# Reshaping a minibinder for a ribbon-helix-helix protein

A tryptophan sits at the start of a helix in this ribbon-helix-helix domain-containing protein from an Azospirillum species, with a short loop before it and a pair of strands nearby. That patch was the site for an 85-residue minibinder. Every structure and binding outcome described here was computed, and none was measured.

Target sequence: MHTGITDLPAPVDTTIRNVTIRGMRTSMRLENEYWDALDEASEKLGTTWGELLNRICTAAQQHHPDLSYSRAVRVWAVRWFRDQVADAERRARRRAAAQ

Starting binder: SLSPEYRRLVEKIVEAVKETLGFSEENLEEVREIIRDLMKMAVIPKKMGFEVNGYSFKIELKEDYAILRIRKFGEKEWKELIVPR

Modelled complex:
Amino acid sequence: MHTGITDLPAPVDTTIRNVTIRGMRTSMRLENEYWDALDEASEKLGTTWGELLNRICTAAQQHHPDLSYSRAVRVWAVRWFRDQVADAERRARRRAAAQ
Amino acid sequence: SLSPEYRRLVEKIVEAVKETLGFSEENLEEVREIIRDLMKMAVIPKKMGFEVNGYSFKIELKEDYAILRIRKFGEKEWKELIVPR
């Protein structure tokens, strides 16, 4: 019950992944929670995590050219999970209404 | 450049990939170059990931060994291999 805002594990683990973005091989370091989110999202979207990152970063450069790739990816991941929570809440309400 | 210890580790990982997957020499060279690039960073990461030829790879460095994880796109299960350092 105490898995809340004060329950951040220490140390915060990161992973670096090699990915191709706009035809350029690059490395990105993110906290593992973000990689977990991207892995889950890519599986649900039917694509590889590398192609997902490529799409996120390409779109970000087009619309927010001063935003770093890693920042864009983190924002995307948070928005993805917020949308997943909203979808789950809608499903739960439909199940309750169906009795 | 890589230390001799890390050069040997890279080659051990590439050999483990070769023994596990029927990769062409071109795909194996891609794996080698990616791992070398990751291990040339100023702070060598303990956890690394990449994709080659429709497979996802994860490497976790421990004190005396590396854990190599391999999964084909679309599959649920990861294959784990222990690579001595």
């Amino acid at each position: 019950m105490h898995t809340g805002i004060t329950d951040l594990p220490a140390p915060v683990d990161t992973t670096i992944r090699n990915v191709t973005i706009r035809g350029m091989r690059t490395s990105m370091r993110l906290e593992n929670e973000y990689w977990d989110a991207l892995d889950e999202a890519s599986e649900k979207l039917g694509t590889t995590w590398g192609e997902l990152l490529n799409r996120i970063c390409t779109a970000a450069q087009q619309h927010h050219p001063d935003l770093s790739y890693s920042r864009a990816v983190r924002v995307w991941a948070v928005r993805w999970f917020r949308d997943q929570v909203a979808d789950a809440e809608r499903r739960a309400r439909r199940r309750a209404a169906a009795q | 450049s890589l230390s001799p210890e890390y050069r040997r580790l890279v080659e051990k990982i590439v050999e483990a990939v070769k023994e596990t997957l029927g990769f062409s020499e071109e795909n194996l060279e891609e794996v080698r170059e990616i791992i070398r690039d990751l291990m040339k960073m100023a702070v060598i990461p303990k956890k690394m990931g990449f994709e080659v030829n429709g497979y996802s790879f994860k490497i976790e460095l421990k004190e005396d060994y590396a854990i190599l994880r391999i999964r084909k796109f679309g599959e649920k299960e990861w294959k784990e291999l222990i690579v001595p350092r």

In the starting model, the binder's first strand paired with the backbone of target I16 and N18, while its second helix lay against target I16, N18 and R25. Binder E51 and S56 hydrogen-bonded to the tryptophan, target W49. Binder F73 rested on the target's G46–T48 loop, and binder R71 formed a salt bridge with target E43.

A script chose the swaps, all of them in the binder. Each variant was built on and compared with the current lead, the best design up to that point.

1. E30→D + F50→L + E51→D sent computed binding sharply down, and the model no longer placed the binder with confidence. Binder E30 and F50 had only grazed the target, but binder E51, on the first strand, had hydrogen-bonded to target T48, W49 and the backbone of G50. Aspartate keeps the charge on a shorter arm, so it may have fallen short of those partners.

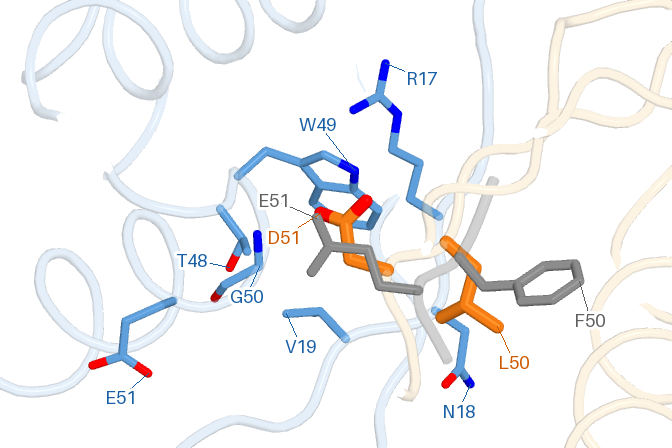
E51→D and F50→L laid onto the earlier pose near target N18, T48 and W49, with old side chains gray, new ones orange and target residues blue. Throughout, dashed lines are the polar contacts of just the one model drawn; the discussion ignores those that don't recur across predictions.

2. L38→F + E51→D scored far below the starting design, again without a reliable pose. Binder L38, on the second helix, had leaned on target I16, and phenylalanine put more bulk there. The swap shared with the previous variant was E51→D, which strengthened the suspicion that this position needed glutamate's reach.

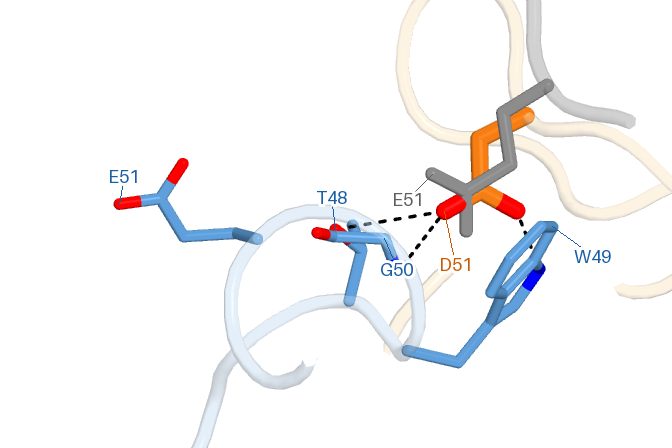
E51→D beside target T48, W49, G50 and E51.

3. With E51→K + K58→M, predicted binding was greatly reduced, and no dependable complex emerged. Binder K58, on the second strand, had sat near the like charge of target R17 while pairing with target D39, so methionine removed both a repulsion and an attraction. Lysine at 51 could not accept hydrogen bonds as the carboxylate had, a plausible source of the loss.

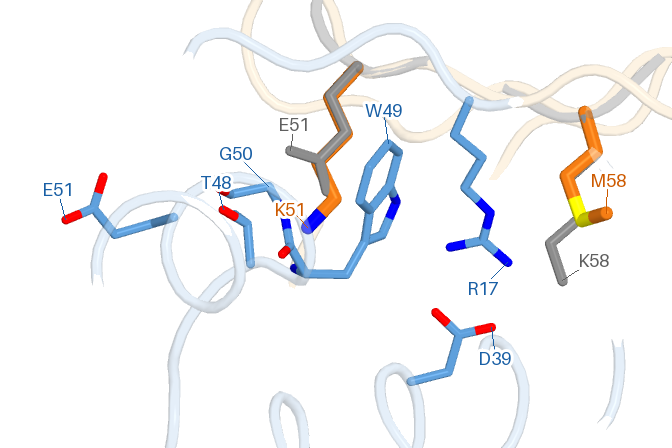
E51→K and K58→M laid onto the earlier pose near target R17, D39, T48 and W49.

4. E33→Y + I34→K + G49→A also scored far below the starting design, leaving the binder's position uncertain. On the second helix, binder E33 had hardly met the target, whereas I34 had nestled against target N18 and R25. A lysine there may have been repelled by the arginine. Binder G49 had paired with the target's strand through its backbone, and alanine's effect could not be separated out.

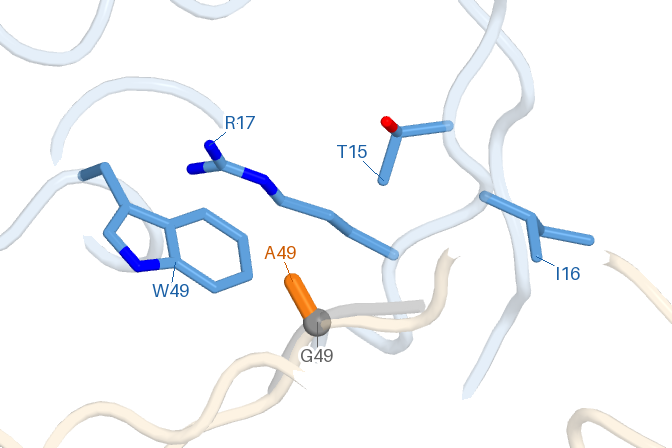
G49→A laid onto the earlier pose beside target T15, I16, R17 and W49.

5. Computed binding dropped steeply for I34→R + S56→K + R71→P, which had no trustworthy pose. Each swap could have done harm. Arginine again put a positive charge near target R25, and lysine replaced the small hydroxyl that had bonded to target W49. Proline gave up the salt bridge to target E43 and may have disrupted the binder's third strand.

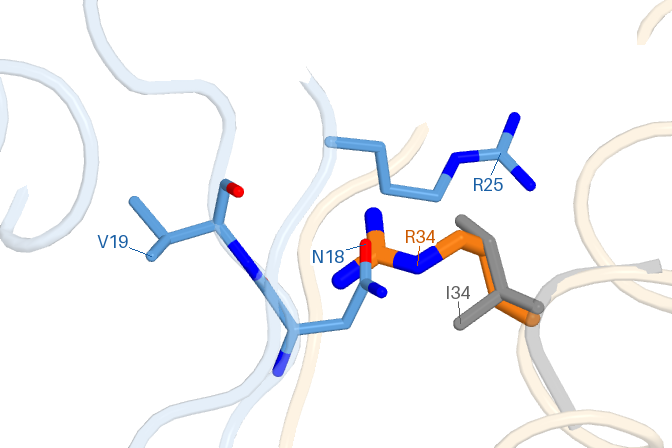
I34→R laid onto the earlier pose near target N18, V19 and R25.

6. I34→V + G49→A + S56→T improved predicted binding and became the current lead. Binder V34 still sat against target N18 and R25. Binder A49 kept the backbone pairing and added contact with target R17, while T56 kept the hydrogen bond to target W49 and now pressed against it too. The extra methyl groups probably tightened the fit, though no swap was tested alone. Binder L38 lost target I16, and K58 its salt bridge.

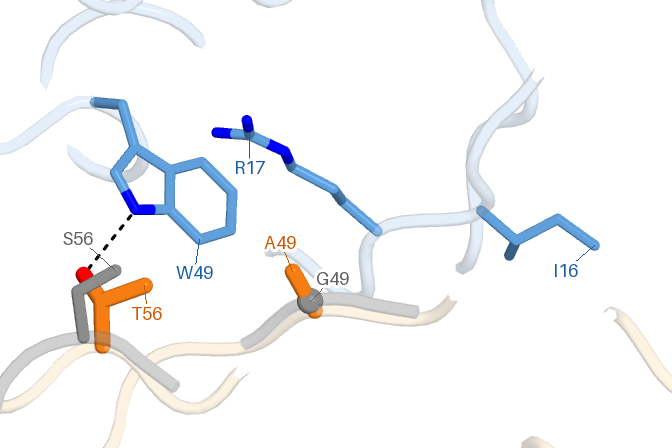
G49→A and S56→T beside target I16, R17 and W49.

7. E51→F + F73→H scored far below the current lead, and the model could not settle on a pose. Phenylalanine at binder position 51 had no polar atoms in its side chain to continue the bonding around target T48, W49 and G50. Histidine at 73 put a smaller, more polar ring on the target's G46–T48 loop. Either change could explain the fall.

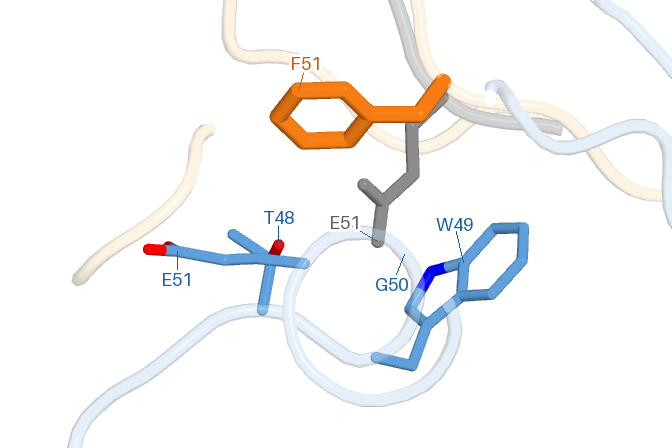
E51→F beside target T48, W49, G50 and E51.

8. For L38→F + I44→Y, computed binding went up, and both swaps were carried forward. The new side chains explained little: binder F38 made no lasting contact where leucine had touched target N18, and Y44, in a loop, only brushed target R29. The gain may have come from resettling, as binder E30 moved against target R25, and binder V43 and M48 replaced P45 and K47 at target I16. That F38 was tolerated pointed further to E51→D as the trouble in variant 2.

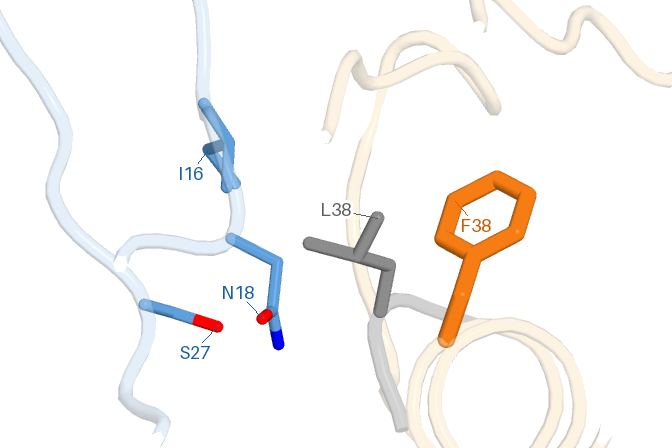
L38→F near target I16, N18 and S27.

9. Predicted binding was heavily reduced by E30→M + F50→N, with no convincing placement of the binder. In the current lead, binder E30 both lay against target R25 and formed a salt bridge with it, and binder F50 touched target N18. Methionine could not supply the charge, and asparagine, a poor strand former, may have loosened the binder's first strand.

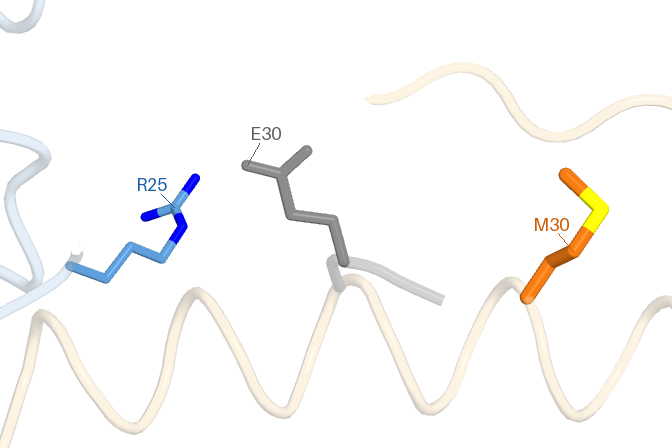
E30→M laid onto the earlier pose next to target R25.

10. A49→V + Y65→K scored above the current lead and took its place. Binder V49 stayed against target R17 and kept the backbone bond to target N18, though not the one to I16. Binder F38 now lay across all of that stretch, while V43 and M48 left target I16. Valine favors strands and may have steadied this edge. Position 65, on the third strand, had no stable target contact before or after, but an indirect contribution remained possible.

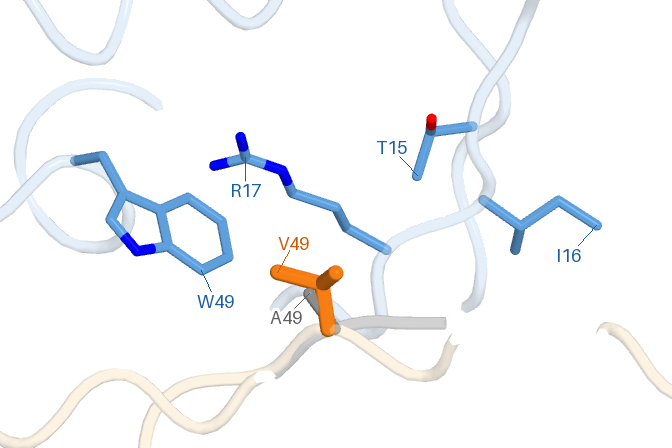
A49→V beside target T15, I16, R17 and W49.

11. F38→H + F73→Q brought a large fall in computed binding, and the pose became unreliable. Binder F38 had covered target I16, R17 and N18, while binder F73 had covered the target's G46–T48 loop. Both replacements were more polar, so the variant probably lost nonpolar cover on both parts of the site at once.

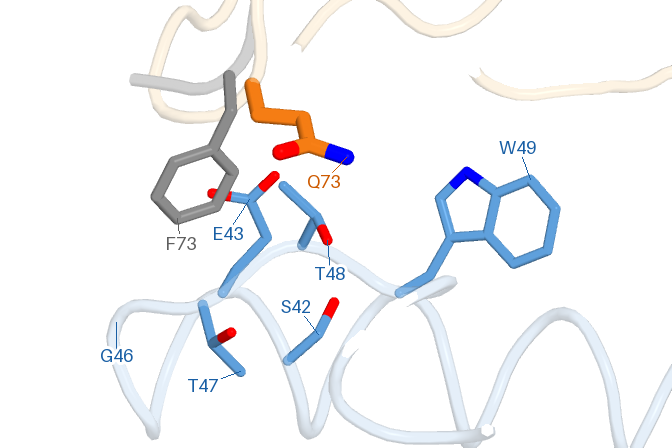
F73→Q laid onto the earlier pose near target E43, G46, T47 and T48.

12. E30→W + V34→D + F73→S scored far below the current lead. Binder D34 gained a hydrogen bond to target N18 and a salt bridge to target R25, while W30 touched that arginine without pairing with its charge. Binder S73 reached only T48 of the target loop, and binder R71 lost its bridge to target E43. The new polar contacts apparently could not repay those losses.

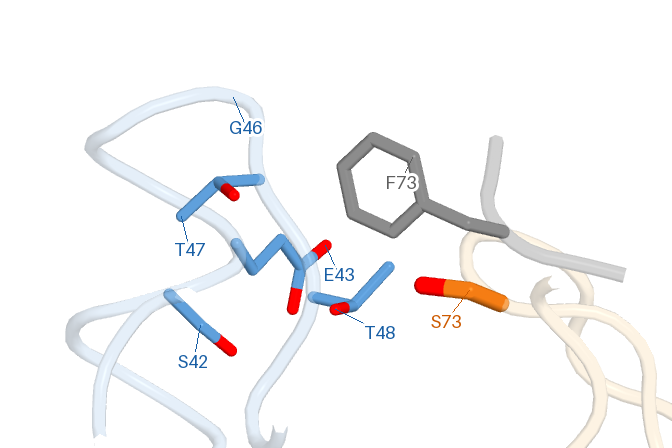
F73→S near target E43, G46, T47 and T48.

13. With V49→E + F73→N, predicted binding was sharply reduced, and no firm pose was found. A glutamate near target R17 might look attractive, but it replaced a compact nonpolar side chain where the strands met, and burying a charge there could be costly. Asparagine also removed the binder's ring from the target's G46–T48 loop.

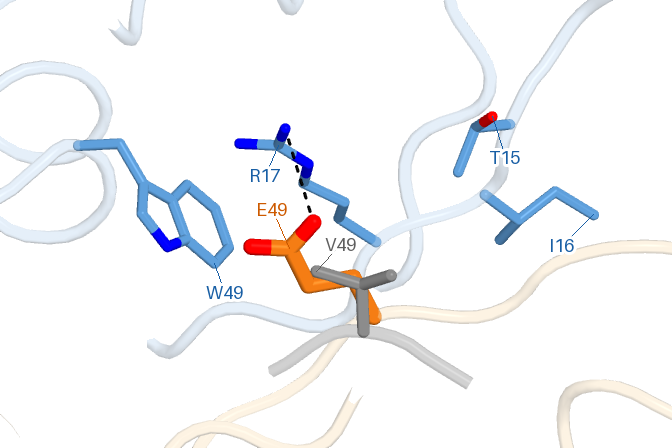
V49→E beside target T15, I16, R17 and W49.

14. Computed binding went a long way down with E30→V + F73→L. Binder V30 lost touch with target R25, and the salt bridge went with it. Binder L73 still met target T47 and T48 but missed G46. This suggested that a greasy side chain was no substitute for a broad, flat ring, although the change at 30 could also account for the result.

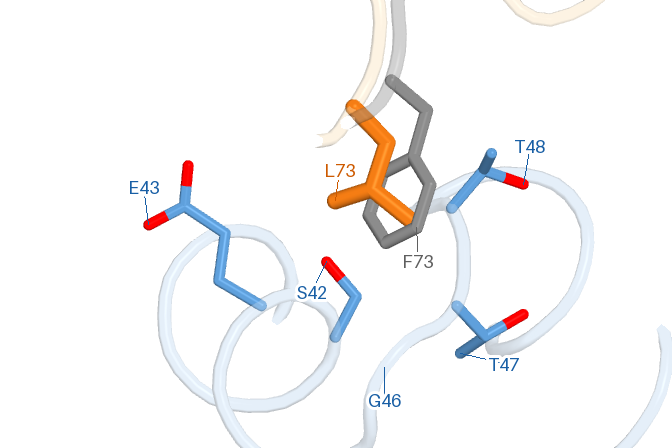
F73→L near target E43, G46, T47 and T48.

15. V49→L + E51→A fell far below the current lead in predicted binding, with the binder's placement left in doubt. Alanine removed the carboxylate that had bonded to target T48 and the backbone of G50. Leucine, longer than valine, may also have crowded the strand pairing near target R17 and N18.

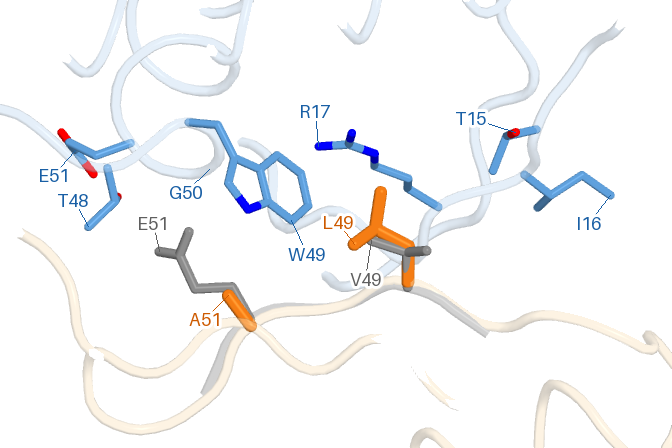
E51→A and V49→L laid onto the earlier pose near target I16, R17, T48 and W49.

16. E30→Q + E51→H greatly reduced predicted binding and yielded no credible pose. Both replacements could still form hydrogen bonds, but neither was negatively charged. Glutamine could not keep the salt bridge to target R25, and histidine's rigid ring was probably a poor stand-in for the carboxylate beside target T48 and G50.

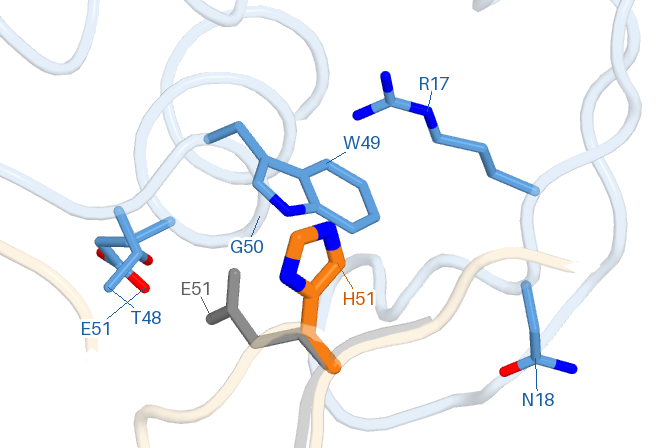
E51→H laid onto the earlier pose near target T48, W49 and G50.

17. V34→I + A42→N + V49→A scored below the current lead. Binder I34 met target N18 and R25 just as valine had, and position 42, in a loop, stayed clear of the target. Binder A49 regained the backbone bond to target I16, but binder F38 lost target N18, and binder E51 its backbone bond to target R25. This largely reversed the contact changes of variant 10, consistent with a preference for valine at 49.

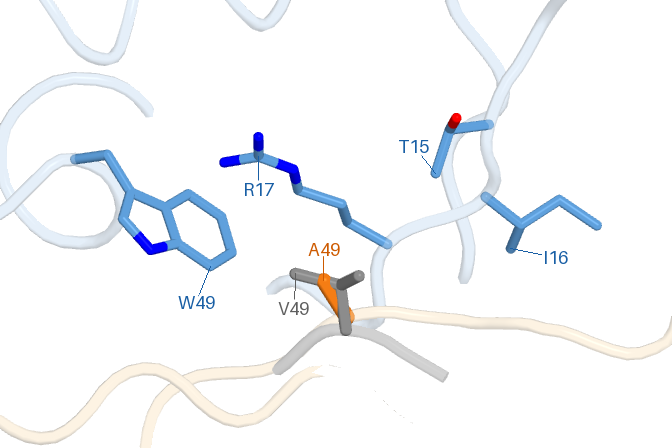
V49→A beside target T15, I16, R17 and W49.

18. Under V52→I + F73→W, computed binding went down. Binder position 52, on the first strand, only skimmed target R25 with either side chain. Binder W73 covered the same target loop as phenylalanine and added a hydrogen bond to the backbone of target T47. The contacts did not explain the loss, though it was milder than in the other variants that replaced F73.

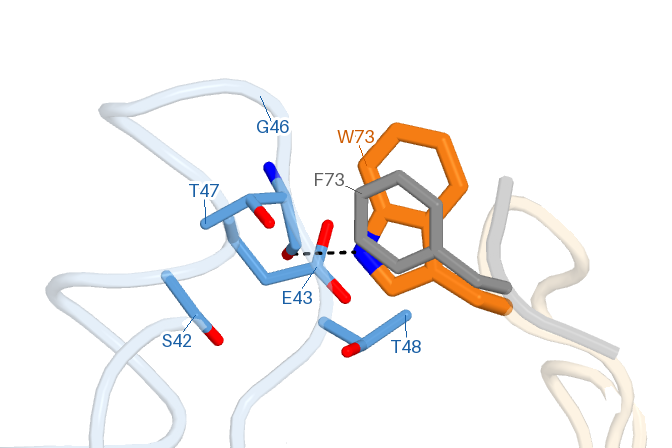
F73→W near target E43, G46, T47 and T48.

19. Predicted binding was reduced by F38→Y + M41→A + V49→T. Binder T49, shaped much like valine, kept the same contacts with target R17 and N18. Binder Y38, however, only grazed target N18, and shortening the loop residue M41 ended its contact with target I16. Uncovering that nonpolar target residue was a likely cost.

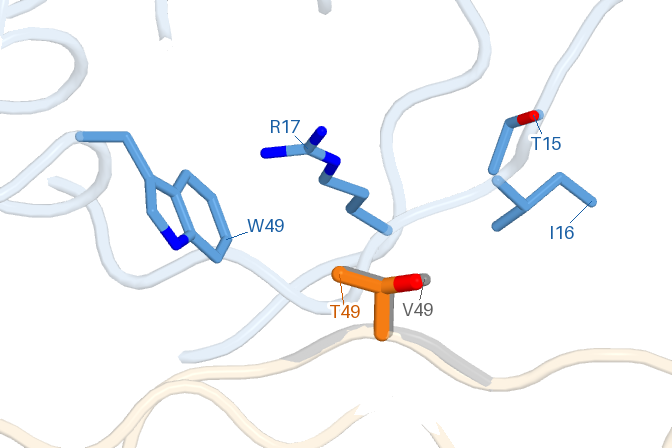
V49→T beside target T15, I16, R17 and W49.

The best design overall was variant 10, which carried I34→V + L38→F + I44→Y + G49→V + S56→T + Y65→K. It scored far above the starting binder in predicted binding, and its interface was modelled with confidence.

Final binder: SLSPEYRRLVEKIVEAVKETLGFSEENLEEVREVIRDFMKMAVYPKKMVFEVNGYTFKIELKEDKAILRIRKFGEKEWKELIVPR

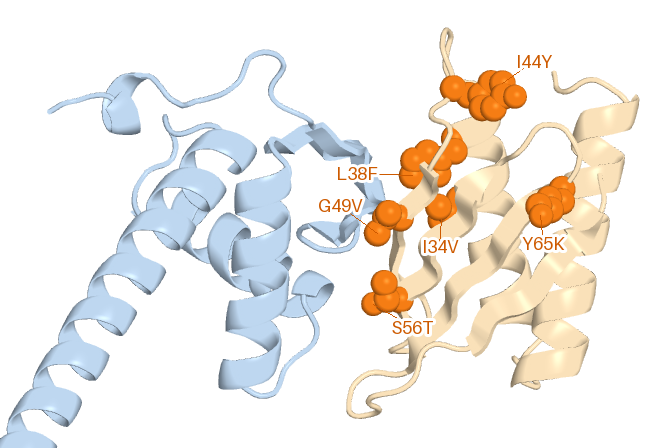
The whole final complex, with the target pale blue, the binder pale orange and side chains that differ from the start as orange spheres.

Because swaps always came in groups, what this target wants has to be inferred from patterns. Around target T48, W49 and G50, the predictions favor glutamate at binder position 51: every variant that replaced it lost a reliable pose, even with aspartate. They also favor a small hydroxyl-bearing residue at 56, with threonine bonding to target W49, and a flat, nonpolar ring at 73, preferably phenylalanine, over the target's G46–T48 loop. Arginine at binder position 71 supplies the partner for target E43.

Along the target's strands, the predictions favor a compact nonpolar residue at binder position 49, ideally valine, with its backbone paired to target N18. Phenylalanine at 38 and methionine at 41 cover target I16. Target R25 is best met by glutamate at binder position 30 and a small hydrophobic residue such as valine at 34.

The predictions argue against charges at binder position 34, long or charged side chains at 49, polar replacements for the rings at 38 and 73, and any loss of the glutamates at 30 and 51.